Designing a nanobody against Shimia PqqD

The surface this nanobody covers spans helices, strands and loops of its target, coenzyme PQQ synthesis protein D (PqqD) from Shimia, and mixes hydrophobic side chains with polar and charged ones. Every structure and binding effect here is computed rather than measured, and may be mistaken.

Target sequence: MKNVGYQNASLCWQAARECSVETNSKGAILTERACGTRHYLNATAAIVYLLCDKCHSTEDIAGFIAEQFSLENLPIDDVQGALDQLQAKGLIQRG

Starting nanobody: EVQLVESGGGLVQAGGSLRLSCVASGITSLSPAMAWYRQPPGNERDWVATIIKRYTMYADSVKGRFTVSRDNAKNTLYLQMNSLEPEDTATYYCWDLKYKIWGQGTLVTVSS

Here is the predicted structure of the unmutated complex.
Amino acid sequence: MKNVGYQNASLCWQAARECSVETNSKGAILTERACGTRHYLNATAAIVYLLCDKCHSTEDIAGFIAEQFSLENLPIDDVQGALDQLQAKGLIQRG
Amino acid sequence: EVQLVESGGGLVQAGGSLRLSCVASGITSLSPAMAWYRQPPGNERDWVATIIKRYTMYADSVKGRFTVSRDNAKNTLYLQMNSLEPEDTATYYCWDLKYKIWGQGTLVTVSS
């Protein structure tokens, strides 16, 4: 019955460029394969980026982050901010 | 129906090792985003490790001692636990982001 989240593919995000990813406890480093440009992501932005796989909405991503960091409230604003920054850098796009 | 079943828990002495398994059924392939959590007796559930595609992240308390991996052919997520300490005693759960489901848990007890 439920299932509405992933059937709303227009609300999903995906990577816009091919990047290699190096993760660590503080976040990730993305290196664009085409030009070698490096992007430094904090832990929240790294998780947001990695979940931009055509299958997760902003709400799905926020839920995962809330669970991972034991947050009392869904960090929708923080996740949207990270998505906005990643999109502005051309690293993600809407599906 | 999608189900997750953890196994591999048990009693082990400090310094020992265990490998936990989380077998997924009712799907053709594992979700790319899964995680391990643990609930120590009388305490809240704590995050342990996350795997997204091939990328892994660990809580500071287990980094260097625990390794998460998966075998897509067997629809199984693993947690290899080395150098176990009494504070690792907990019920361990796997969690799948796509289906938003938990397994039933497997108890790990580490004696000093």

Numbering runs sequentially along each chain, with no antibody scheme. Mutations are always in the binder, and each mutant is made from, and compared with, the best design so far, the incumbent. The first incumbent is the starting nanobody, which has no reliable modelled position on the target.

1. T50V/I52L/Y55V/K100R reduces predicted binding. Three mutations lie in CDR2 and one in CDR3, the second and third binding loops. Neither this mutant nor its parent docks convincingly, so there are no contacts to explain the drop.

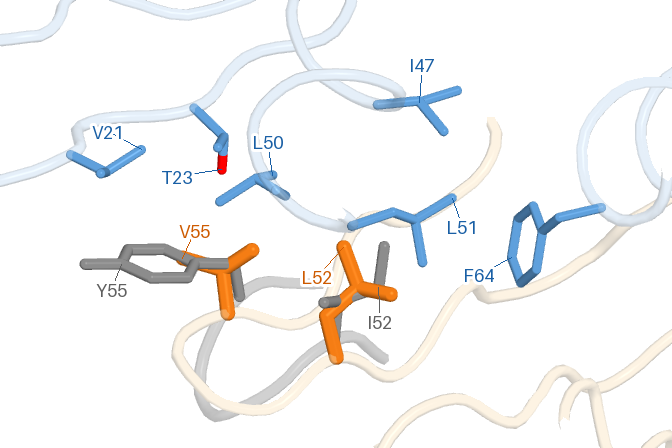
I52L and Y55V near target V21, T23, L50 and F64, with old side chains in gray, new ones in orange and target residues in blue. These views use one predicted model apiece and draw its polar contacts as dashes; the text follows the consensus of the predictions, so the two can differ.

2. With I52R/T56S/L97I/K100S, predicted binding is also reduced. A positive charge enters CDR2 and another leaves CDR3, but the binder's placement remains uncertain and the cause cannot be traced.

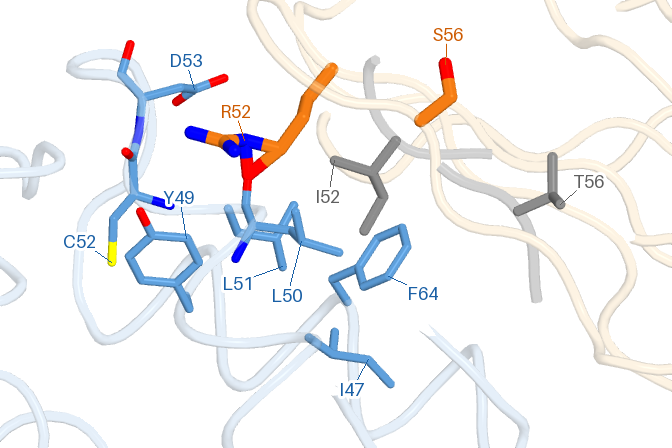
I52R and T56S near target I47, L50, L51 and D53.

3. R54E/L97D improves predicted binding and becomes the incumbent. A credible complex emerges, in which the binder's D97, in CDR3, hydrogen-bonds to target H56 and packs against it and F64. Binder E54 has no consistent partner. The aspartate may help locate the loop, but the pair also makes the binder more negative, and their effects cannot be separated.

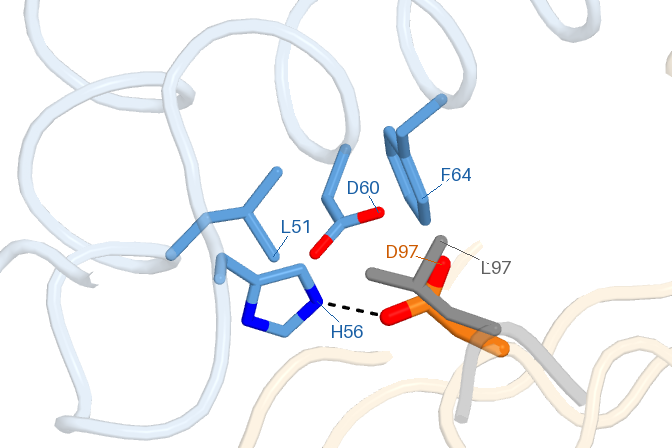
L97D with target L51, H56, D60 and F64.

4. For M57I/K100R, predicted binding is greatly improved, and both mutations are kept. The binder's M57 touched target I47; the branched isoleucine reaches A43 and A46 too, a fitting hydrophobic match. Binder K100 only grazed target D60, whereas arginine, with its broad hydrogen-donating tip, bonds to that residue's backbone and lies against G63. The whole binder shifts, bringing its I52 onto target I47, so the gain may be spread widely.

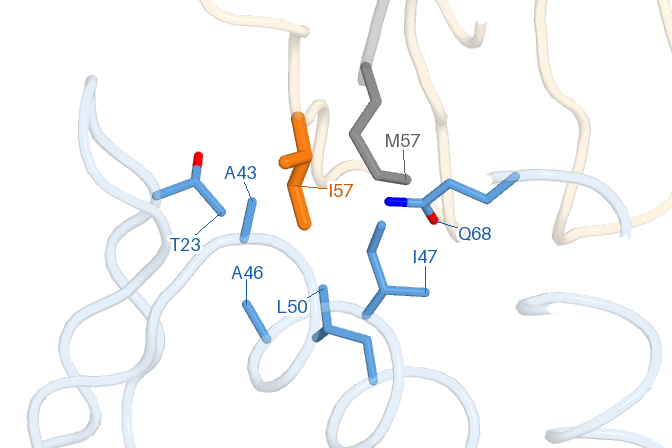
M57I with target T23, A43, A46 and I47.

5. I57Y/W95K sharply reduces predicted binding. The tyrosine trades target A43 and A46 for T23 and L50. In CDR3, the binder's W95 lay against target F64 and E67; lysine forms a salt bridge with E67 but abandons F64. The binder's R45 also loses its own bridge to that glutamate. A new charge pair may be poor compensation for aromatic packing.

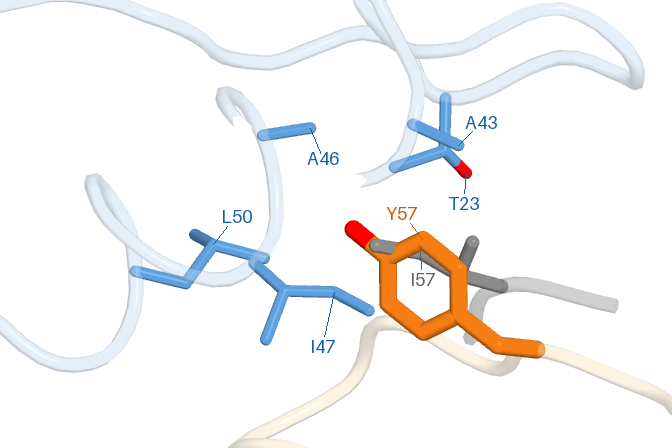
I57Y with target T23, A43, I47 and L50.

6. Predicted binding falls steeply with I57M/K98T. The restored methionine touches only target I47, and the short threonine gives up the lysine's packing on target Y6, merely brushing K2. Binder R100 also leaves target G63. Both mutated sites lose packing, so either could be responsible.

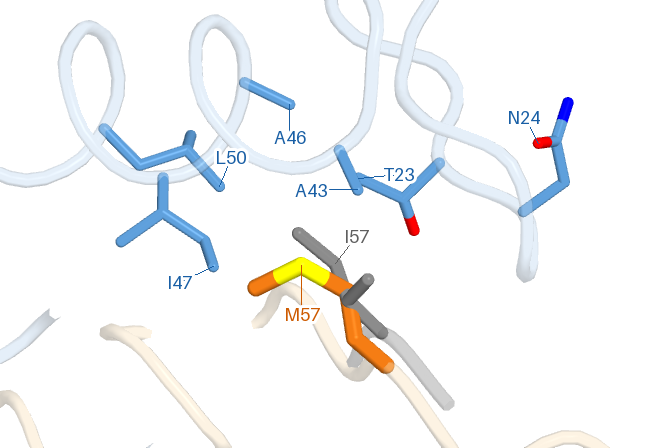
I57M with target A43, A46 and I47.

7. T50E/Y55S/D97P/R100Q leaves predicted binding much reduced. The binder's Y55 covered target V21, T23 and L50, while serine reaches only L50. Proline loses the hydrogen bond to target H56, and glutamine keeps none of the arginine's contacts. Binder E50 still touches target F64, but puts a charge beside a hydrophobic ring. Any of these could contribute.

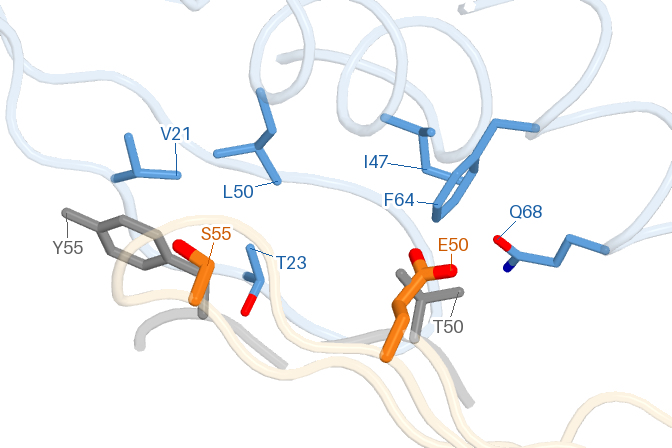
Y55S and T50E with target V21, T23, L50 and F64.

8. T50L/K53N/T56Y/K98R gives improved predicted binding, and all four mutations carry forward. Leucine offers target F64 a more hydrophobic neighbor than threonine did. The binder's previously unengaged position 53 now hydrogen-bonds to target D53, and its R98 adds packing on target G5 and a backbone hydrogen bond to Y6. Binder Y56 loses the threonine's backbone bond to target T23. Elsewhere, binder P32 meets target Y6, binder A33 meets target F64, and binder I57 now rests on target T23, N24 and S25. No single mutation can take the credit.

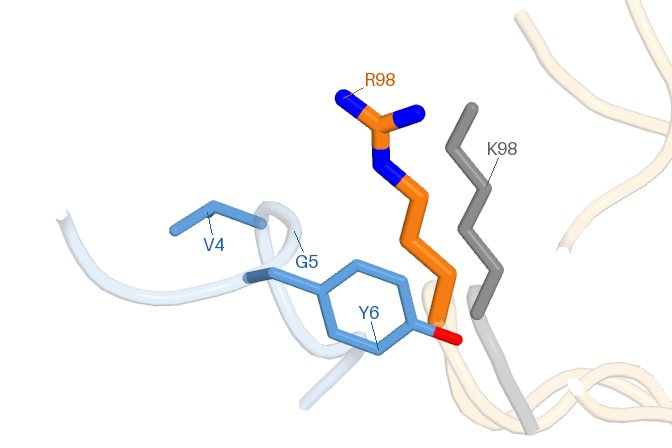
K98R with target V4, G5 and Y6.

9. After D97L/R98K, predicted binding is essentially unchanged, so the incumbent stays. Leucine replaces the aspartate's hydrogen bonds to target Y6 and H56 with packing on H56 and D60, while keeping F64. Lysine lets go of target G5 and Y6. Those hydrogen bonds therefore seem dispensable, perhaps because the added packing offsets them.

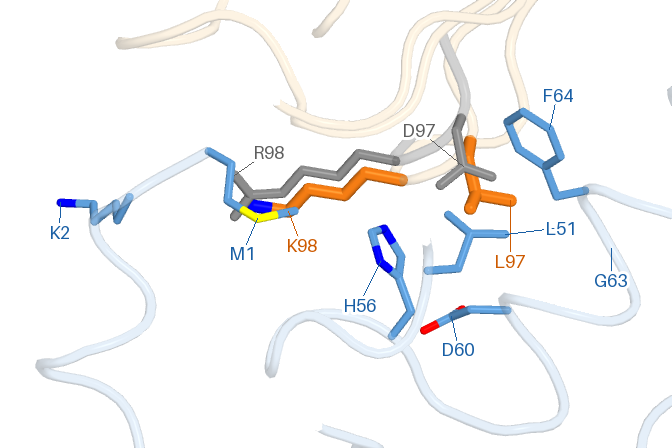
D97L and R98K with target M1, H56, D60 and F64.

10. S31M/R100I greatly reduces predicted binding. In CDR1, the serine hardly reached target Y6, and methionine finds no partner. Isoleucine cannot reproduce the arginine's bond to the backbone of target D60 and lies against M1 and K2 instead. Binder L50 also loses target F64. The arginine is the likelier source of the loss, though it is not tested alone.

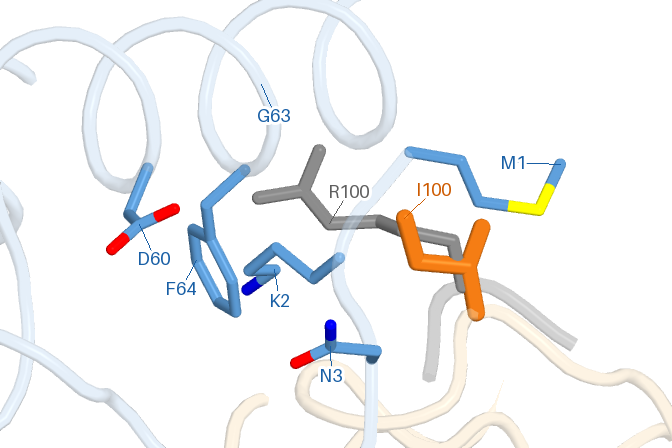
R100I with target M1, K2, D60 and G63.

11. With Y55G/D97Y, predicted binding drops heavily. The model can no longer place the binder reliably. Glycine removes the ring that covered target V21, T23 and L50, while tyrosine brings far more bulk to the site beside target H56 and F64. Lost packing and crowding are both plausible.

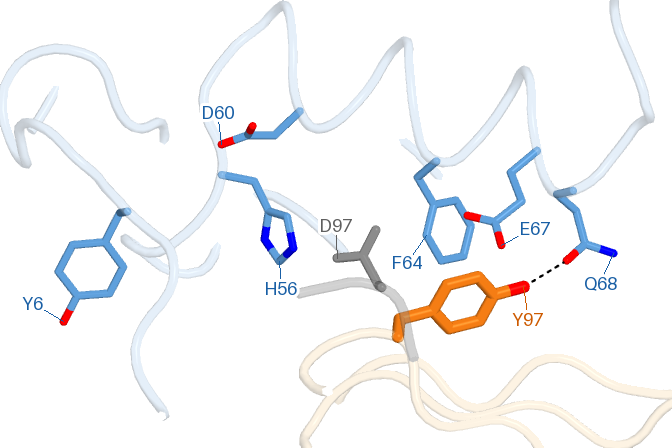
D97Y near target Y6, H56, D60 and F64.

12. I52H/I57V strongly reduces predicted binding. No dependable complex forms. In the incumbent, the binder's I52 sits against target L50, L51 and F64, a hydrophobic cluster that probably suits polar histidine poorly. Valine also shortens the side chain facing target T23, N24 and S25.

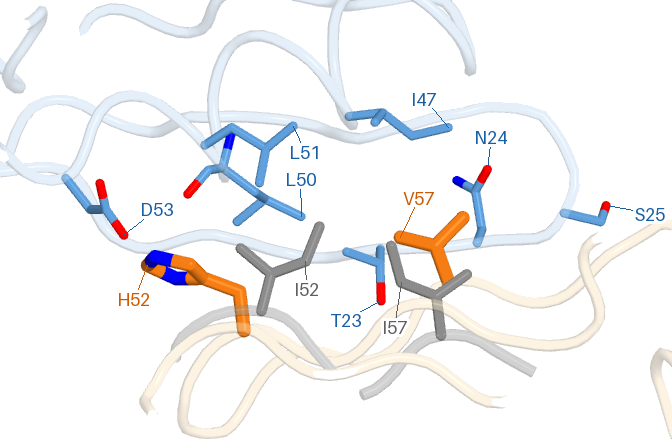
I52H and I57V near target T23, N24, S25, L50 and L51.

13. Under P32G/I52V/Y55S/I57T, predicted binding is far weaker. The docking is again uncertain. Each mutation shrinks a residue that packed on the target, from the proline on target Y6 to the three CDR2 side chains, and glycine may loosen CDR1. The combined loss of surface is a reasonable explanation.

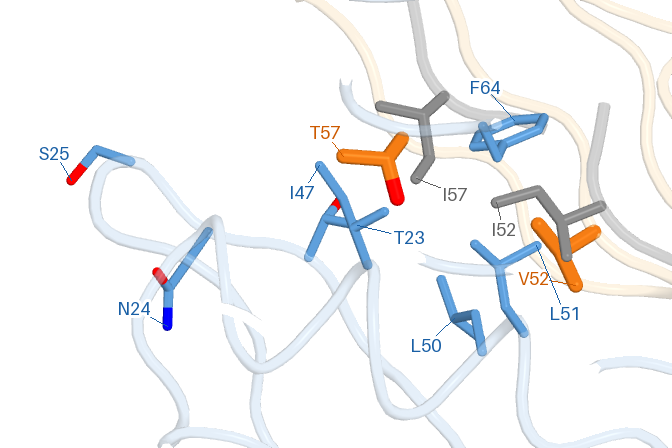
I52V and I57T near target T23, S25, L50, L51 and F64.

14. D97F/R98D brings a large reduction in predicted binding. This comes despite new contacts: phenylalanine packs on target H56, D60, G63 and F64, and the new aspartate forms a salt bridge with target K2 and a hydrogen bond to H56. However, both positions lose target Y6, as does binder P32, and CDR2 loses some packing on target T23 and S25. Local gains may come at the expense of the overall fit.

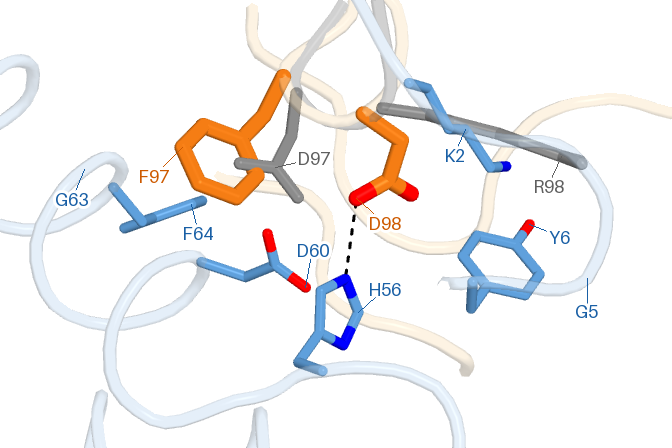
D97F and R98D with target K2, Y6, H56 and F64.

15. N53H/Y99T makes no appreciable difference to predicted binding and is not kept. Histidine preserves the hydrogen bond to target D53 and adds packing there. The binder's Y99 only skimmed target residues K2 to G5, so threonine has little to lose. The hydrogen bonds from binder D97 and R98 to target Y6 disappear, again with little apparent cost.

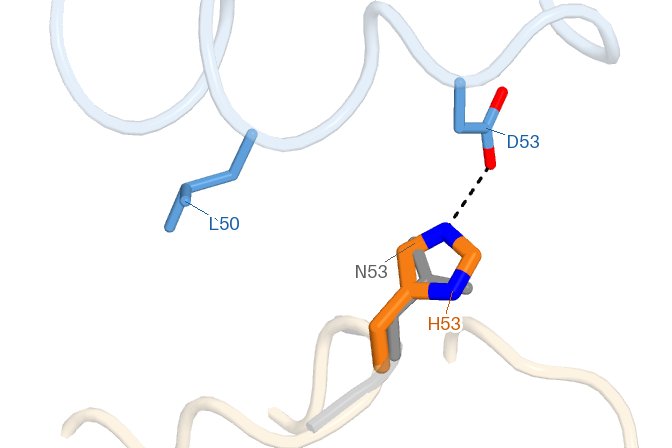
N53H with target L50 and D53.

16. Predicted binding is severely reduced by W95D/D97P. Replacing the tryptophan removes its packing on target F64 and E67 and sets a negative charge near that glutamate, where repulsion is expected. Proline keeps target F64 but loses the bonds to Y6 and H56. Since mutant 9 tolerates losing those bonds, suspicion falls on the missing tryptophan or on proline's constraint of the backbone.

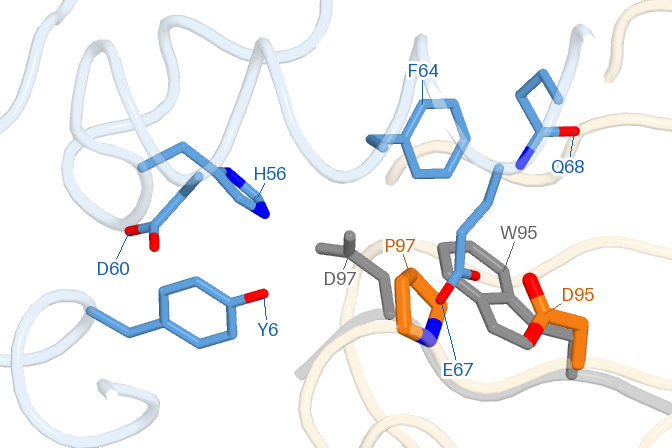
D97P and W95D with target Y6, H56, F64 and E67.

17. D97E/R100S reduces predicted binding by a wide margin. Glutamate retains the bond to target H56 and the packing on F64, and adds V4, though it loses Y6. Serine gives up target D60 and G63. As in mutant 10, removing the arginine coincides with binder L50 leaving target F64, suggesting that it helps hold the wider interface in place.

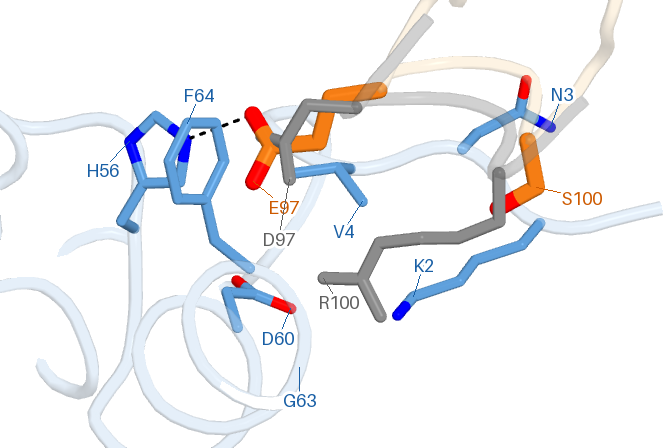
D97E and R100S with target V4, H56, D60 and F64.

18. For Y55F/I57E/Y58L/R100K, predicted binding is markedly lower. The binder shifts, and phenylalanine keeps target T23 and L50 while exchanging V21 for I47. Binder E57, L58 and K100 make no lasting contact, although the old Y58 had scarcely touched the target. Lysine's positive charge does not preserve the arginine's contacts in this setting.

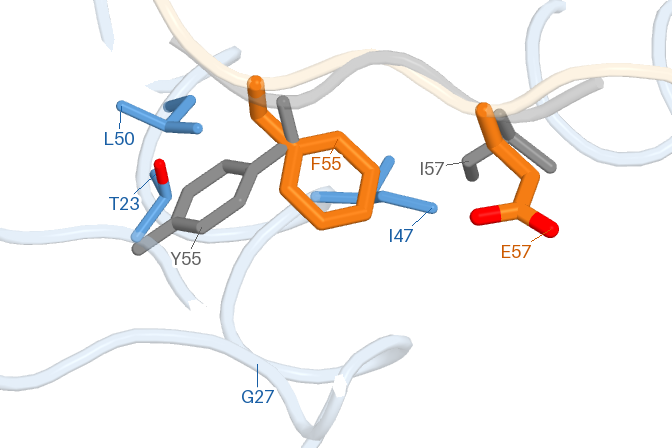
Y55F and I57E with target T23, I47 and L50, the old binder overlaid on the new pose.

19. P32Y/A33K/I57Y/R100P causes a steep fall in predicted binding. The binder has no trustworthy placement. Larger side chains replace compact ones against target Y6, F64 and the T23 to S25 stretch, and proline removes the arginine's hydrogen bond. Crowding is possible, but the causes cannot be disentangled.

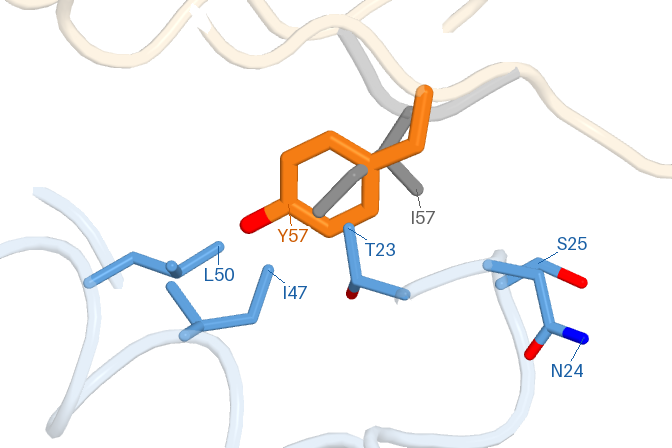
I57Y near target T23, N24 and S25, the mutant overlaid on the incumbent's pose.

The best design overall is mutant 8, with a confidently modelled interface and predicted binding greatly improved over the start. It carries T50L/K53N/R54E/T56Y/M57I/L97D/K98R/K100R.

Final nanobody: EVQLVESGGGLVQAGGSLRLSCVASGITSLSPAMAWYRQPPGNERDWVALIINEYYIYADSVKGRFTVSRDNAKNTLYLQMNSLEPEDTATYYCWDDRYRIWGQGTLVTVSS

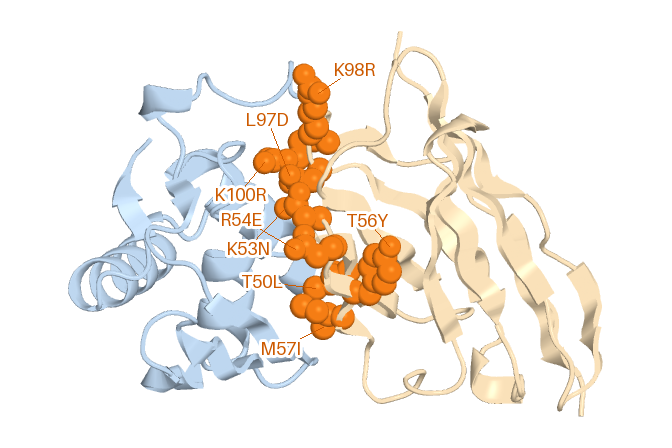
The whole final complex, with the target in pale blue, the binder in pale orange and side chains that differ from the start as orange spheres.

The predictions favor a binder that covers the target's hydrophobic patch, though every mutant combines mutations and individual preferences remain inferences. Target F64 is central, met by binder A33, L50, I52, W95 and D97. The favored side chains are hydrophobic at binder positions 50 and 52, the latter also covering target L50 and L51; tryptophan at 95; tyrosine at 55, over target V21, T23 and L50; and isoleucine at 57, against target T23 to S25.

Around that core, the predictions favor arginine at binder position 100, reaching the backbone of target D60. Other binder positions look more flexible: 97 accepts aspartate or leucine, 98 arginine or lysine, and 53 asparagine or histidine facing target D53. The unmutated framework contributes too, with binder Y37, W47 and W102 along target E67 and Q68, and binder D60 pairing with target S25 and K26.

The predictions argue against shrinking the CDR2 packing residues, replacing the binder's W95 or R100, placing proline or a large aromatic at its position 97, and accepting a new salt bridge at the price of established packing.